# Notes on a two-helix minibinder against a thioredoxin-like protein

## The starting pose

The target is a thiol-disulfide isomerase or thioredoxin from *Sediminibacterium*; proteins of this kind typically make, break or rearrange disulfide bonds.

Target sequence: MKKTITWLFCAALAISCHRVAMPALNKEITNTSGQQILVGRCSPQLLLGPNYKDWYTSSYNNYTPDSALVRQLKPLLKGKGIQIFLGTWCGDSRREVPRMLKIFSQAGFDSTRFSLVFVDNSPEHYKQSPQHEEQGKDIRRVPTFIVYDKAKEIGRIVESPILSLEKDLLAILTGAPYTPNYAKK

The binder was an 89-residue minibinder with two helices joined by a short loop.

Starting design: QPQQPQPPAAAPDADLDEDDRERYRRKRQLLAIIEAILQYLAANPDPDNAAEIRELRRQLPEVQRDVDEHDRRYRRRRRRRRRRRHHHQ

Backbone model:
């Protein structure tokens, strides 16, 4: 029975890691077009690296979150999780992800509660992560912001907000009927 | 002559109906989001939300009008189809 206990322990650890978060990969690669891109789960600090900081800091600094809406978001974000799929090669990701990170900062959203999963744009690995965190998540466009309450997805913002990042997030967090862009019928 | 049935207006309806249905779904979604945000902000008042509430209240009638126009167009198409089928010489 020692083998059975060992297998159950290992299986439980694998399931927990898969559901909560993958370890940070922090990997930069050269894609087939010769661009440096990030892939896998990476710390947001890597966006301050020389290949990304110009567009990151430009989008971040030029966005002024609605501070009164952010105050409304703060209590609603408690206990929630947000998984962000993005590509450093994608204009929509370059625009929206820094803005969302600024909203999170102003809301005081716990940095252990959100993660950035960078996807590839090479033809063989298009919109895939080497850690496979996109599998089963139906990632059709980037960026995609998936909002979780515990283990349950309660909504997602796909590519760009319908009204604004703050308003769309508020609608999701309050349980409004929110249909993301590109949803199937 | 004028009693000759027009080619069924339904012949181009497949492509137009899909585009109209998608625009309608998007407008209904927008309406639902605006209403939900306004309801939440009313239940959780903050004077600093006043500008956003005014903006959303300004958008709401326009979005509602777009939804209502779609519904009126759909009802008119059904009424015209019924009148043509009941036409007598």

Everything below, poses and binding effects alike, was computed; nothing was measured at the bench.

In the starting pose, helix 1 of the binder lay across a largely greasy strip of the target. Binder residues L30 and I33 sat against the target's I162 and L163, I37 against K167 and L170, and Y40 against L76, L170 and T174. Near the loop and the start of helix 2, the contacts turned polar: binder D46 and D48 paired with the target's R71, N49 hydrogen-bonded to Q72 and to the backbone of A68, and E52 formed a salt bridge with K167 while sitting close to the acidic D66. At the other end of helix 1, binder Q29 hydrogen-bonded to the backbone of the target's T179.

Each design below changed two residues of the incumbent, the best design so far.

## Where the two helices face the target

The first design carried I37V + E52S. The mutations were predicted to leave binding about where it was, so the starting design remained the incumbent. On helix 1, V37 kept the contacts of I37 with the target's K167 and L170. On helix 2, S52 gave up the salt bridge with K167 and the packing on L69, but hydrogen-bonded to D66. Serine also removed a negative charge from beside D66, which may have offset the lost salt bridge.

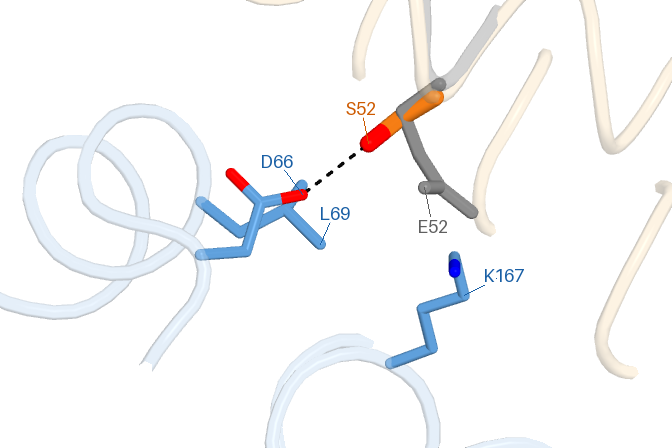
Close-up of E52S with the target's D66, L69 and K167; the old side chain is gray, the new one orange and the target's residues blue. Dashes in these pictures mark polar contacts in a single prediction; the text goes by what most predictions agree on, which may be fewer bonds.

Next came D48V + N49I, at the start of helix 2. Together they were expected to hurt binding badly, and the incumbent stayed. D48 had paired with the target's R71, while the side chain of N49 had hydrogen-bonded to Q72 and the backbone of A68. No reliable pose emerged for the new design, so its contacts cannot be read. A likely reason is that valine and isoleucine can replace neither the charge nor the hydrogen bonds, though the pair does not show which loss mattered more.

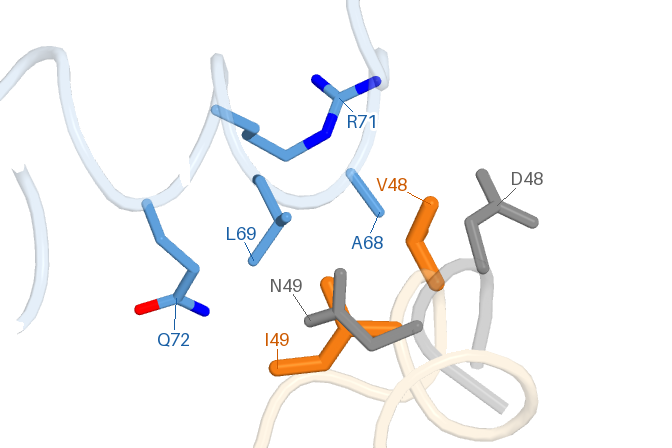
Close-up of N49I and D48V with the target's A68, L69, R71 and Q72.

L41K + L56M changed one leucine on each helix. The modelled interaction became far weaker than the incumbent's, which was kept. L41 had rested on the target's L69 and Q72, whereas L56 had made only marginal contact with L163 and K167. The pose was again too uncertain to interpret. Placing a charged lysine where a leucine had met L69 is a plausible cause, but L56M was not tested apart from it.

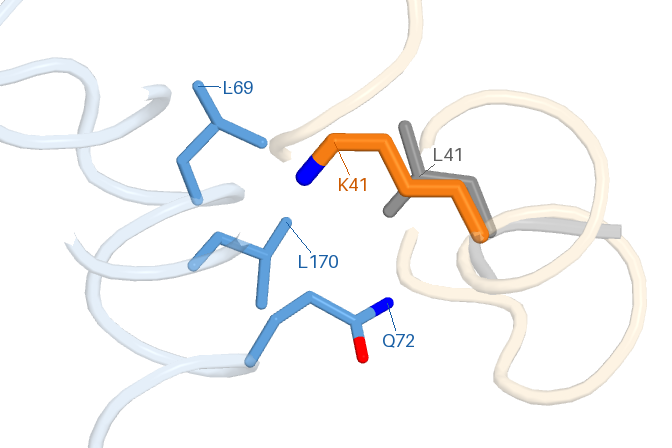
Close-up of L41K, laid onto the earlier design's pose, with the target's L69, Q72 and L170.

## The start of helix 1 and the connecting loop

R25Q + Q29R altered the end of helix 1 that faces the target's 177–185 stretch. Predicted binding was essentially unchanged, so nothing was carried forward. Q25 lost the contact that R25 had made with K185. R29 kept the hydrogen bond to the backbone of T179 and added one to N181, along with packing on I162. The longer arginine's extra reach may simply have balanced what was lost at position 25.

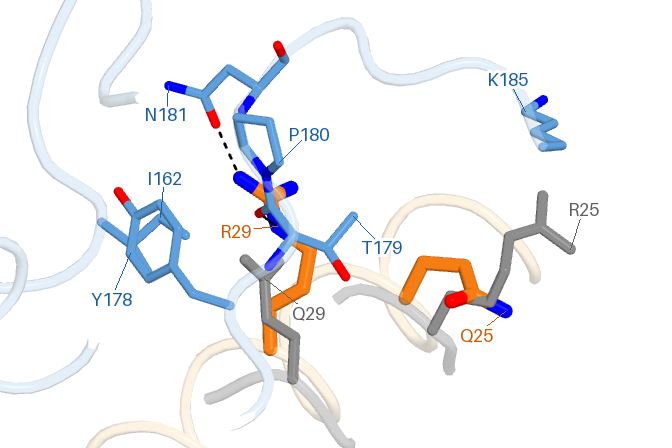
Close-up of Q29R and R25Q with the target's I162, Y178, T179, P180, N181 and K185.

N44Y + E52R paired a loop mutation with a charge reversal on helix 2. This design was expected to bind much more weakly, and the incumbent held. Y44 retained the hydrogen bond from the binder's own backbone to the target's Q72. R52 formed a salt bridge with D66 and still touched L69, but E52's salt bridge with K167 was gone, as was N49's hydrogen bond to Q72. One likely contributor is the new positive charge in the neighborhood of K167; neutral S52 had been tolerated there. The bulky Y44 cannot be ruled out.

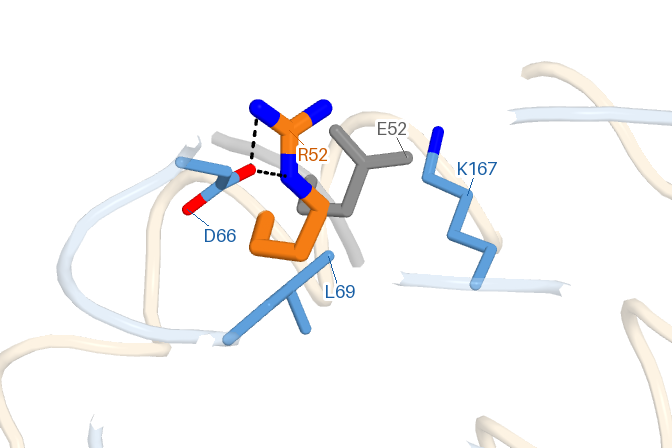
Close-up of E52R with the target's D66, L69 and K167.

## The middle of helix 1 and its neighbors on helix 2

I33V + E52D trimmed two side chains while preserving their character. The pair was expected to help, and this design became the new incumbent. D52 kept every contact of E52: the salt bridge with the target's K167, the packing on L69 and the awkward closeness to D66. V33 kept Y178 but lost I162 and L163, while the neighboring L30 picked up I162 and D48 now also packed on R71. The smaller valine may have let its neighbors settle better, but the contacts do not settle the matter or divide the credit.

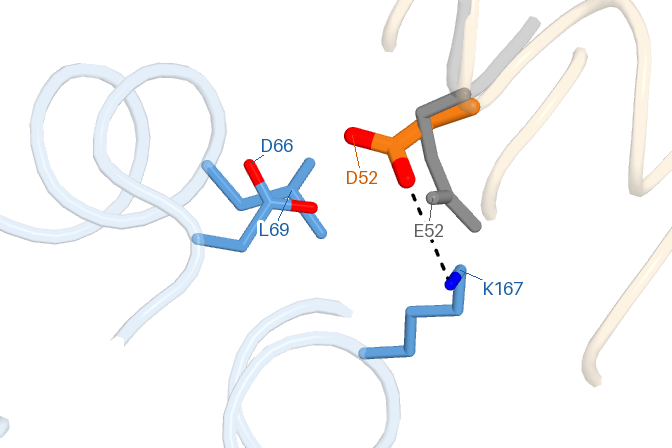
Close-up of E52D with the target's D66, L69 and K167.

From that new baseline, V33W + D46S put a large aromatic in the middle of helix 1 and removed an acid from the loop. The modelled interaction weakened greatly, and the incumbent stayed. W33 touched more of the target than V33 had, reaching L69, L163, K167 and L170, but the whole pose shifted. S46 lost the salt bridge with R71, and R25 and Q29 lost their packing on K185 and T179. Tryptophan's bulk probably forced the shift, although the loss of D46 may have added to the damage.

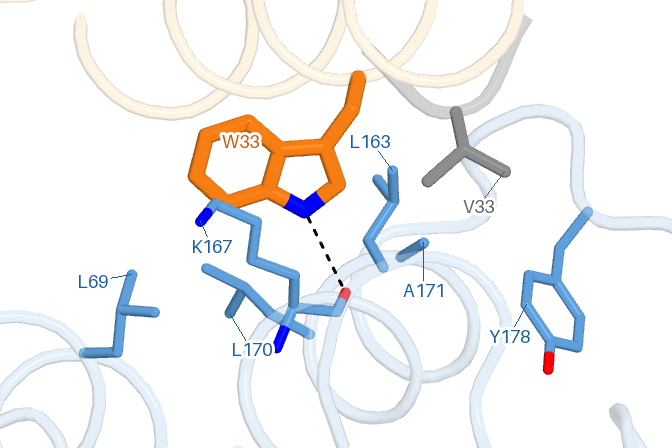
Close-up of V33W with the target's L69, L163, K167, L170, A171 and Y178.

Y40A + D52A cut back one side chain on each helix. Binding was predicted to suffer heavily, so neither mutation was kept. Y40 had covered the target's L76, L170 and T174; A40 reached only T174. A52 lost the salt bridge with K167 and nearly all contact with L69. Some contacts appeared elsewhere, including V33 on I162, but did not rescue the design. Lost side-chain bulk is the simplest explanation, with the two positions still entangled.

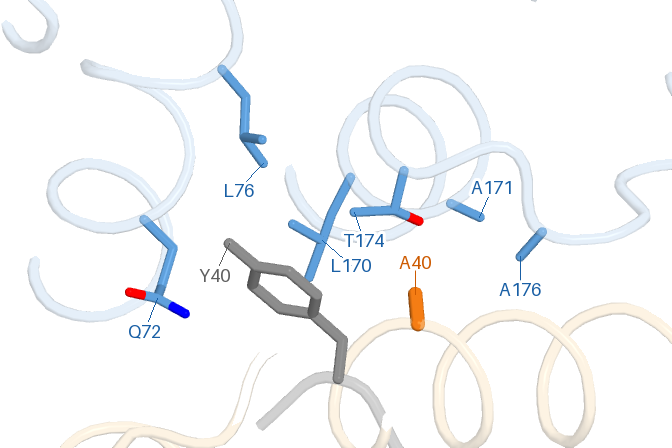
Close-up of Y40A with the target's Q72, L76, L170, A171, T174 and A176.

Y40A + Q59E repeated the tyrosine truncation with a different partner. Again the design was expected to bind far less well than the incumbent, which remained in place. Q59 had made only slight contact with the target's L163, and no trustworthy pose showed what E59 or A40 did. With Y40A common to two poor designs, the missing bulk at position 40 becomes a stronger suspect, though not a proven one.

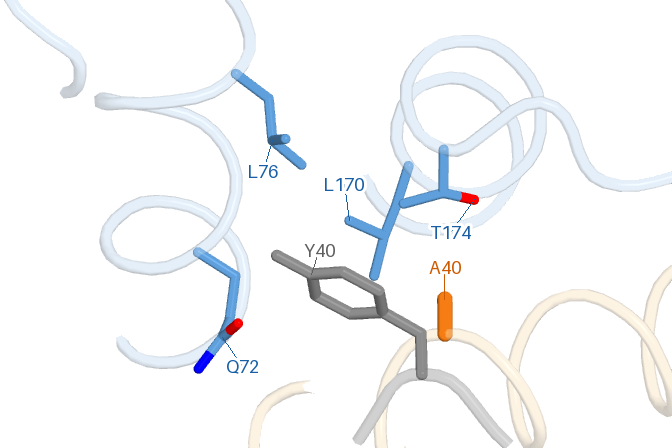
Close-up of Y40A with the target's Q72, L76, L170 and T174.

## The I162 contact and the inner face of helix 2

L30M + I53E combined a swap at the interface with one away from it. The prediction favored this pair, and it became the new incumbent. M30 kept L30's contacts with the target's I162 and L163, and position 53 touched nothing on the target before or after. Nearby, R26 gained packing on I162 and a hydrogen bond to its backbone, and Q29 gained a hydrogen bond to N181; some packing by Q29, A36 and L41 was lost. Flexible methionine may have helped the neighbors rearrange, but the contribution of E53 is unknown.

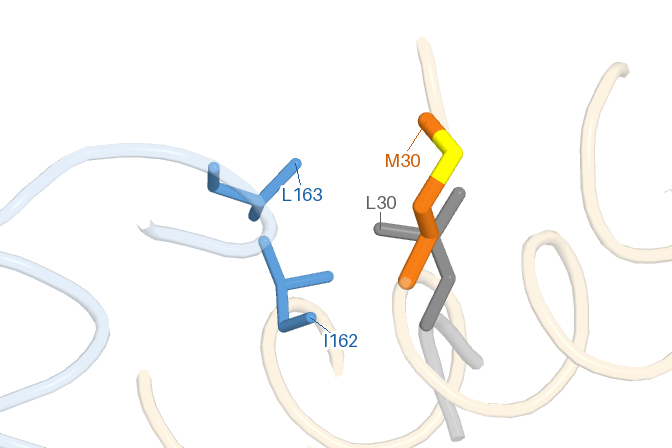
Close-up of L30M with the target's I162 and L163.

R21N + L56I followed. Predicted binding dropped sharply, leaving the incumbent untouched. Position 21 had no steady target contact with either residue. L56 had packed on the target's K167; I56 packed on L69 instead, and the pose shifted. D52 gained contacts with A68, R71 and Q72, while R26 and Q29 lost hydrogen bonds. Isoleucine's branching close to the backbone may have suited this spot poorly, but R21N was changed at the same time.

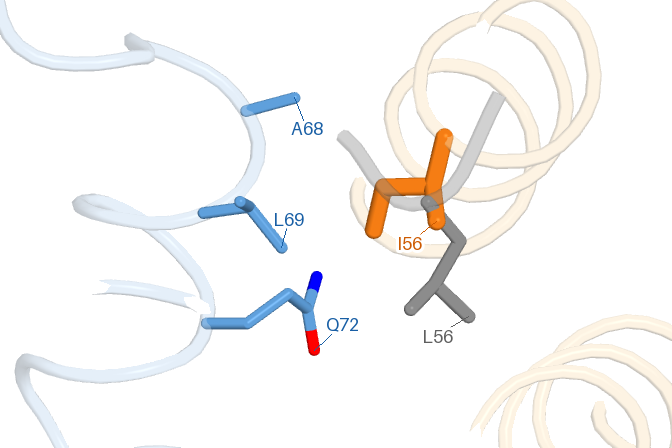
Close-up of L56I, with the old binder laid onto the new pose, and the target's A68, L69 and Q72.

## The far end of helix 1 and the periphery

I37V + Y40V shortened two neighbors on helix 1. The predicted effect was close to nil, and the incumbent was retained. V37 kept the target's K167 and L170 but lost A171. V40 gave up Y40's hydrogen bond to Q72 and its packing on L76 and L170, yet still packed on Q72 and T174. Valine may have preserved enough greasy bulk where alanine had not.

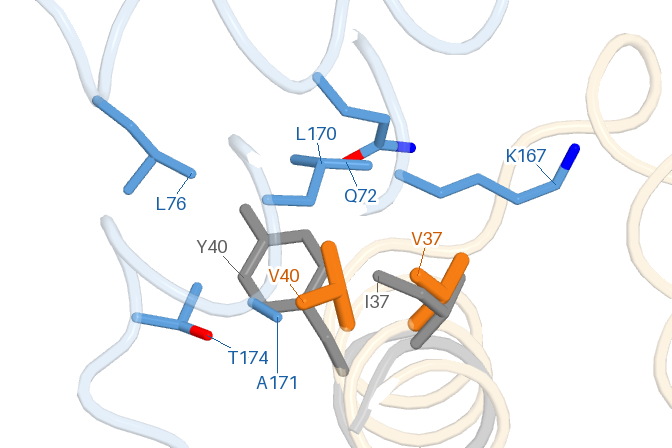
Close-up of Y40V and I37V with the target's Q72, L76, K167, L170, A171 and T174.

Y40V + L56I tested the same valine with another partner. This time binding was expected to be much weaker, and the incumbent survived. V40 packed only on the target's T174, I56 stayed on K167, and the pose shifted, with D52 losing its salt bridge to K167. Since Y40V had been tolerated beside I37V, suspicion falls on L56I, although a combined effect remains possible.

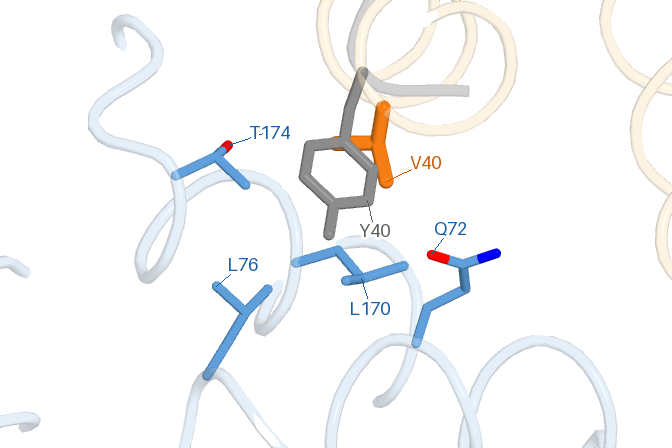
Close-up of Y40V with the target's Q72, L76, L170 and T174.

R21N + R83Y changed two arginines that made no steady contact with the target. Predicted binding barely moved, and the incumbent stayed. Neither new side chain found a contact, which fits the flat result. It also makes R21N an unlikely sole cause of the earlier sharp drop beside L56I.

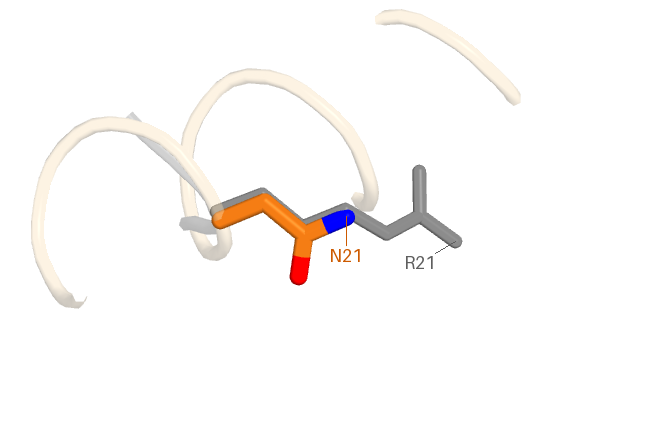
Close-up of R21N, where no target residue is close enough to be drawn.

A11D + V63I also lay away from the interface. The design was predicted to perform about as well as the incumbent, so it was not adopted. Neither position touched the target before or after. R26 lost its contacts with I162, yet the prediction held steady, which suggests that those contacts were not decisive.

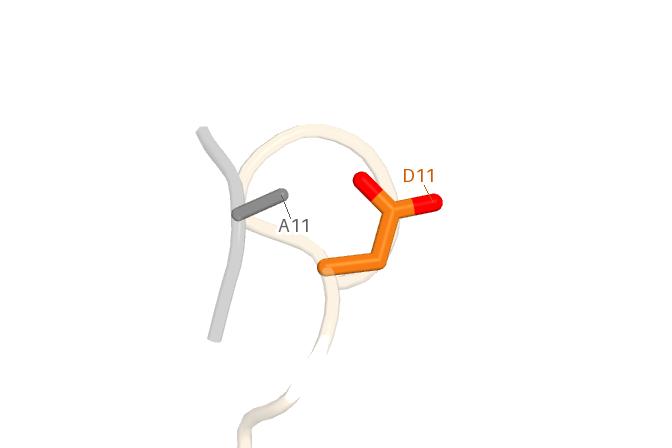
Close-up of A11D, where no target residue is close enough to be drawn.

The best design overall was therefore the one carrying I33V, E52D, L30M and I53E, with predicted binding far better than that of the starting design.

Final design: QPQQPQPPAAAPDADLDEDDRERYRRKRQMLAVIEAILQYLAANPDPDNAADERELRRQLPEVQRDVDEHDRRYRRRRRRRRRRRHHHQ

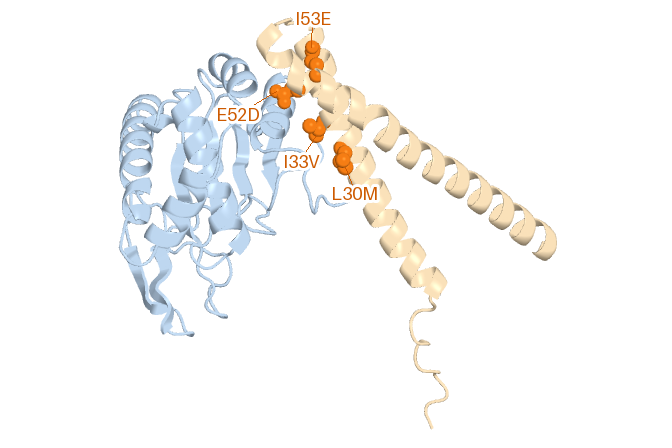
The whole final complex, with the target in pale blue, the binder in pale orange and the side chains that differ from the start as orange spheres.

## What this target wants from a binder

The predictions favor a greasy face on helix 1, set against the target's I162, L163, L170 and T174. Methionine at 30 and valine at 33 belonged to the improved designs, though each arrived with a partner. Position 37 accepted isoleucine or valine. Position 40 appears to need bulk: tyrosine served well and valine could suffice, but both designs with alanine fared badly. Tryptophan at 33 and lysine at 41 are best avoided, with the caution that each was tested alongside another mutation.

Helix 2 calls for polar precision. The predictions favor keeping D48 opposite the target's R71 and N49 near A68 and Q72; replacing both with greasy residues was costly. Position 52 sits between the target's K167 and D66. A short acid was part of an improved design and serine was tolerated, whereas the designs with arginine or alanine did poorly. Leucine looks the safest choice at 56, since both designs with isoleucine there were much weaker in prediction.

At the start of helix 1, position 29 accepted either glutamine or arginine, both able to hydrogen-bond to the backbone of the target's T179. Away from the interface, the mutations tried at 11, 21, 63 and 83 offered little to gain. The wider lesson is that more contacts did not guarantee a better prediction: W33 touched more of the target than V33, yet its design fared far worse.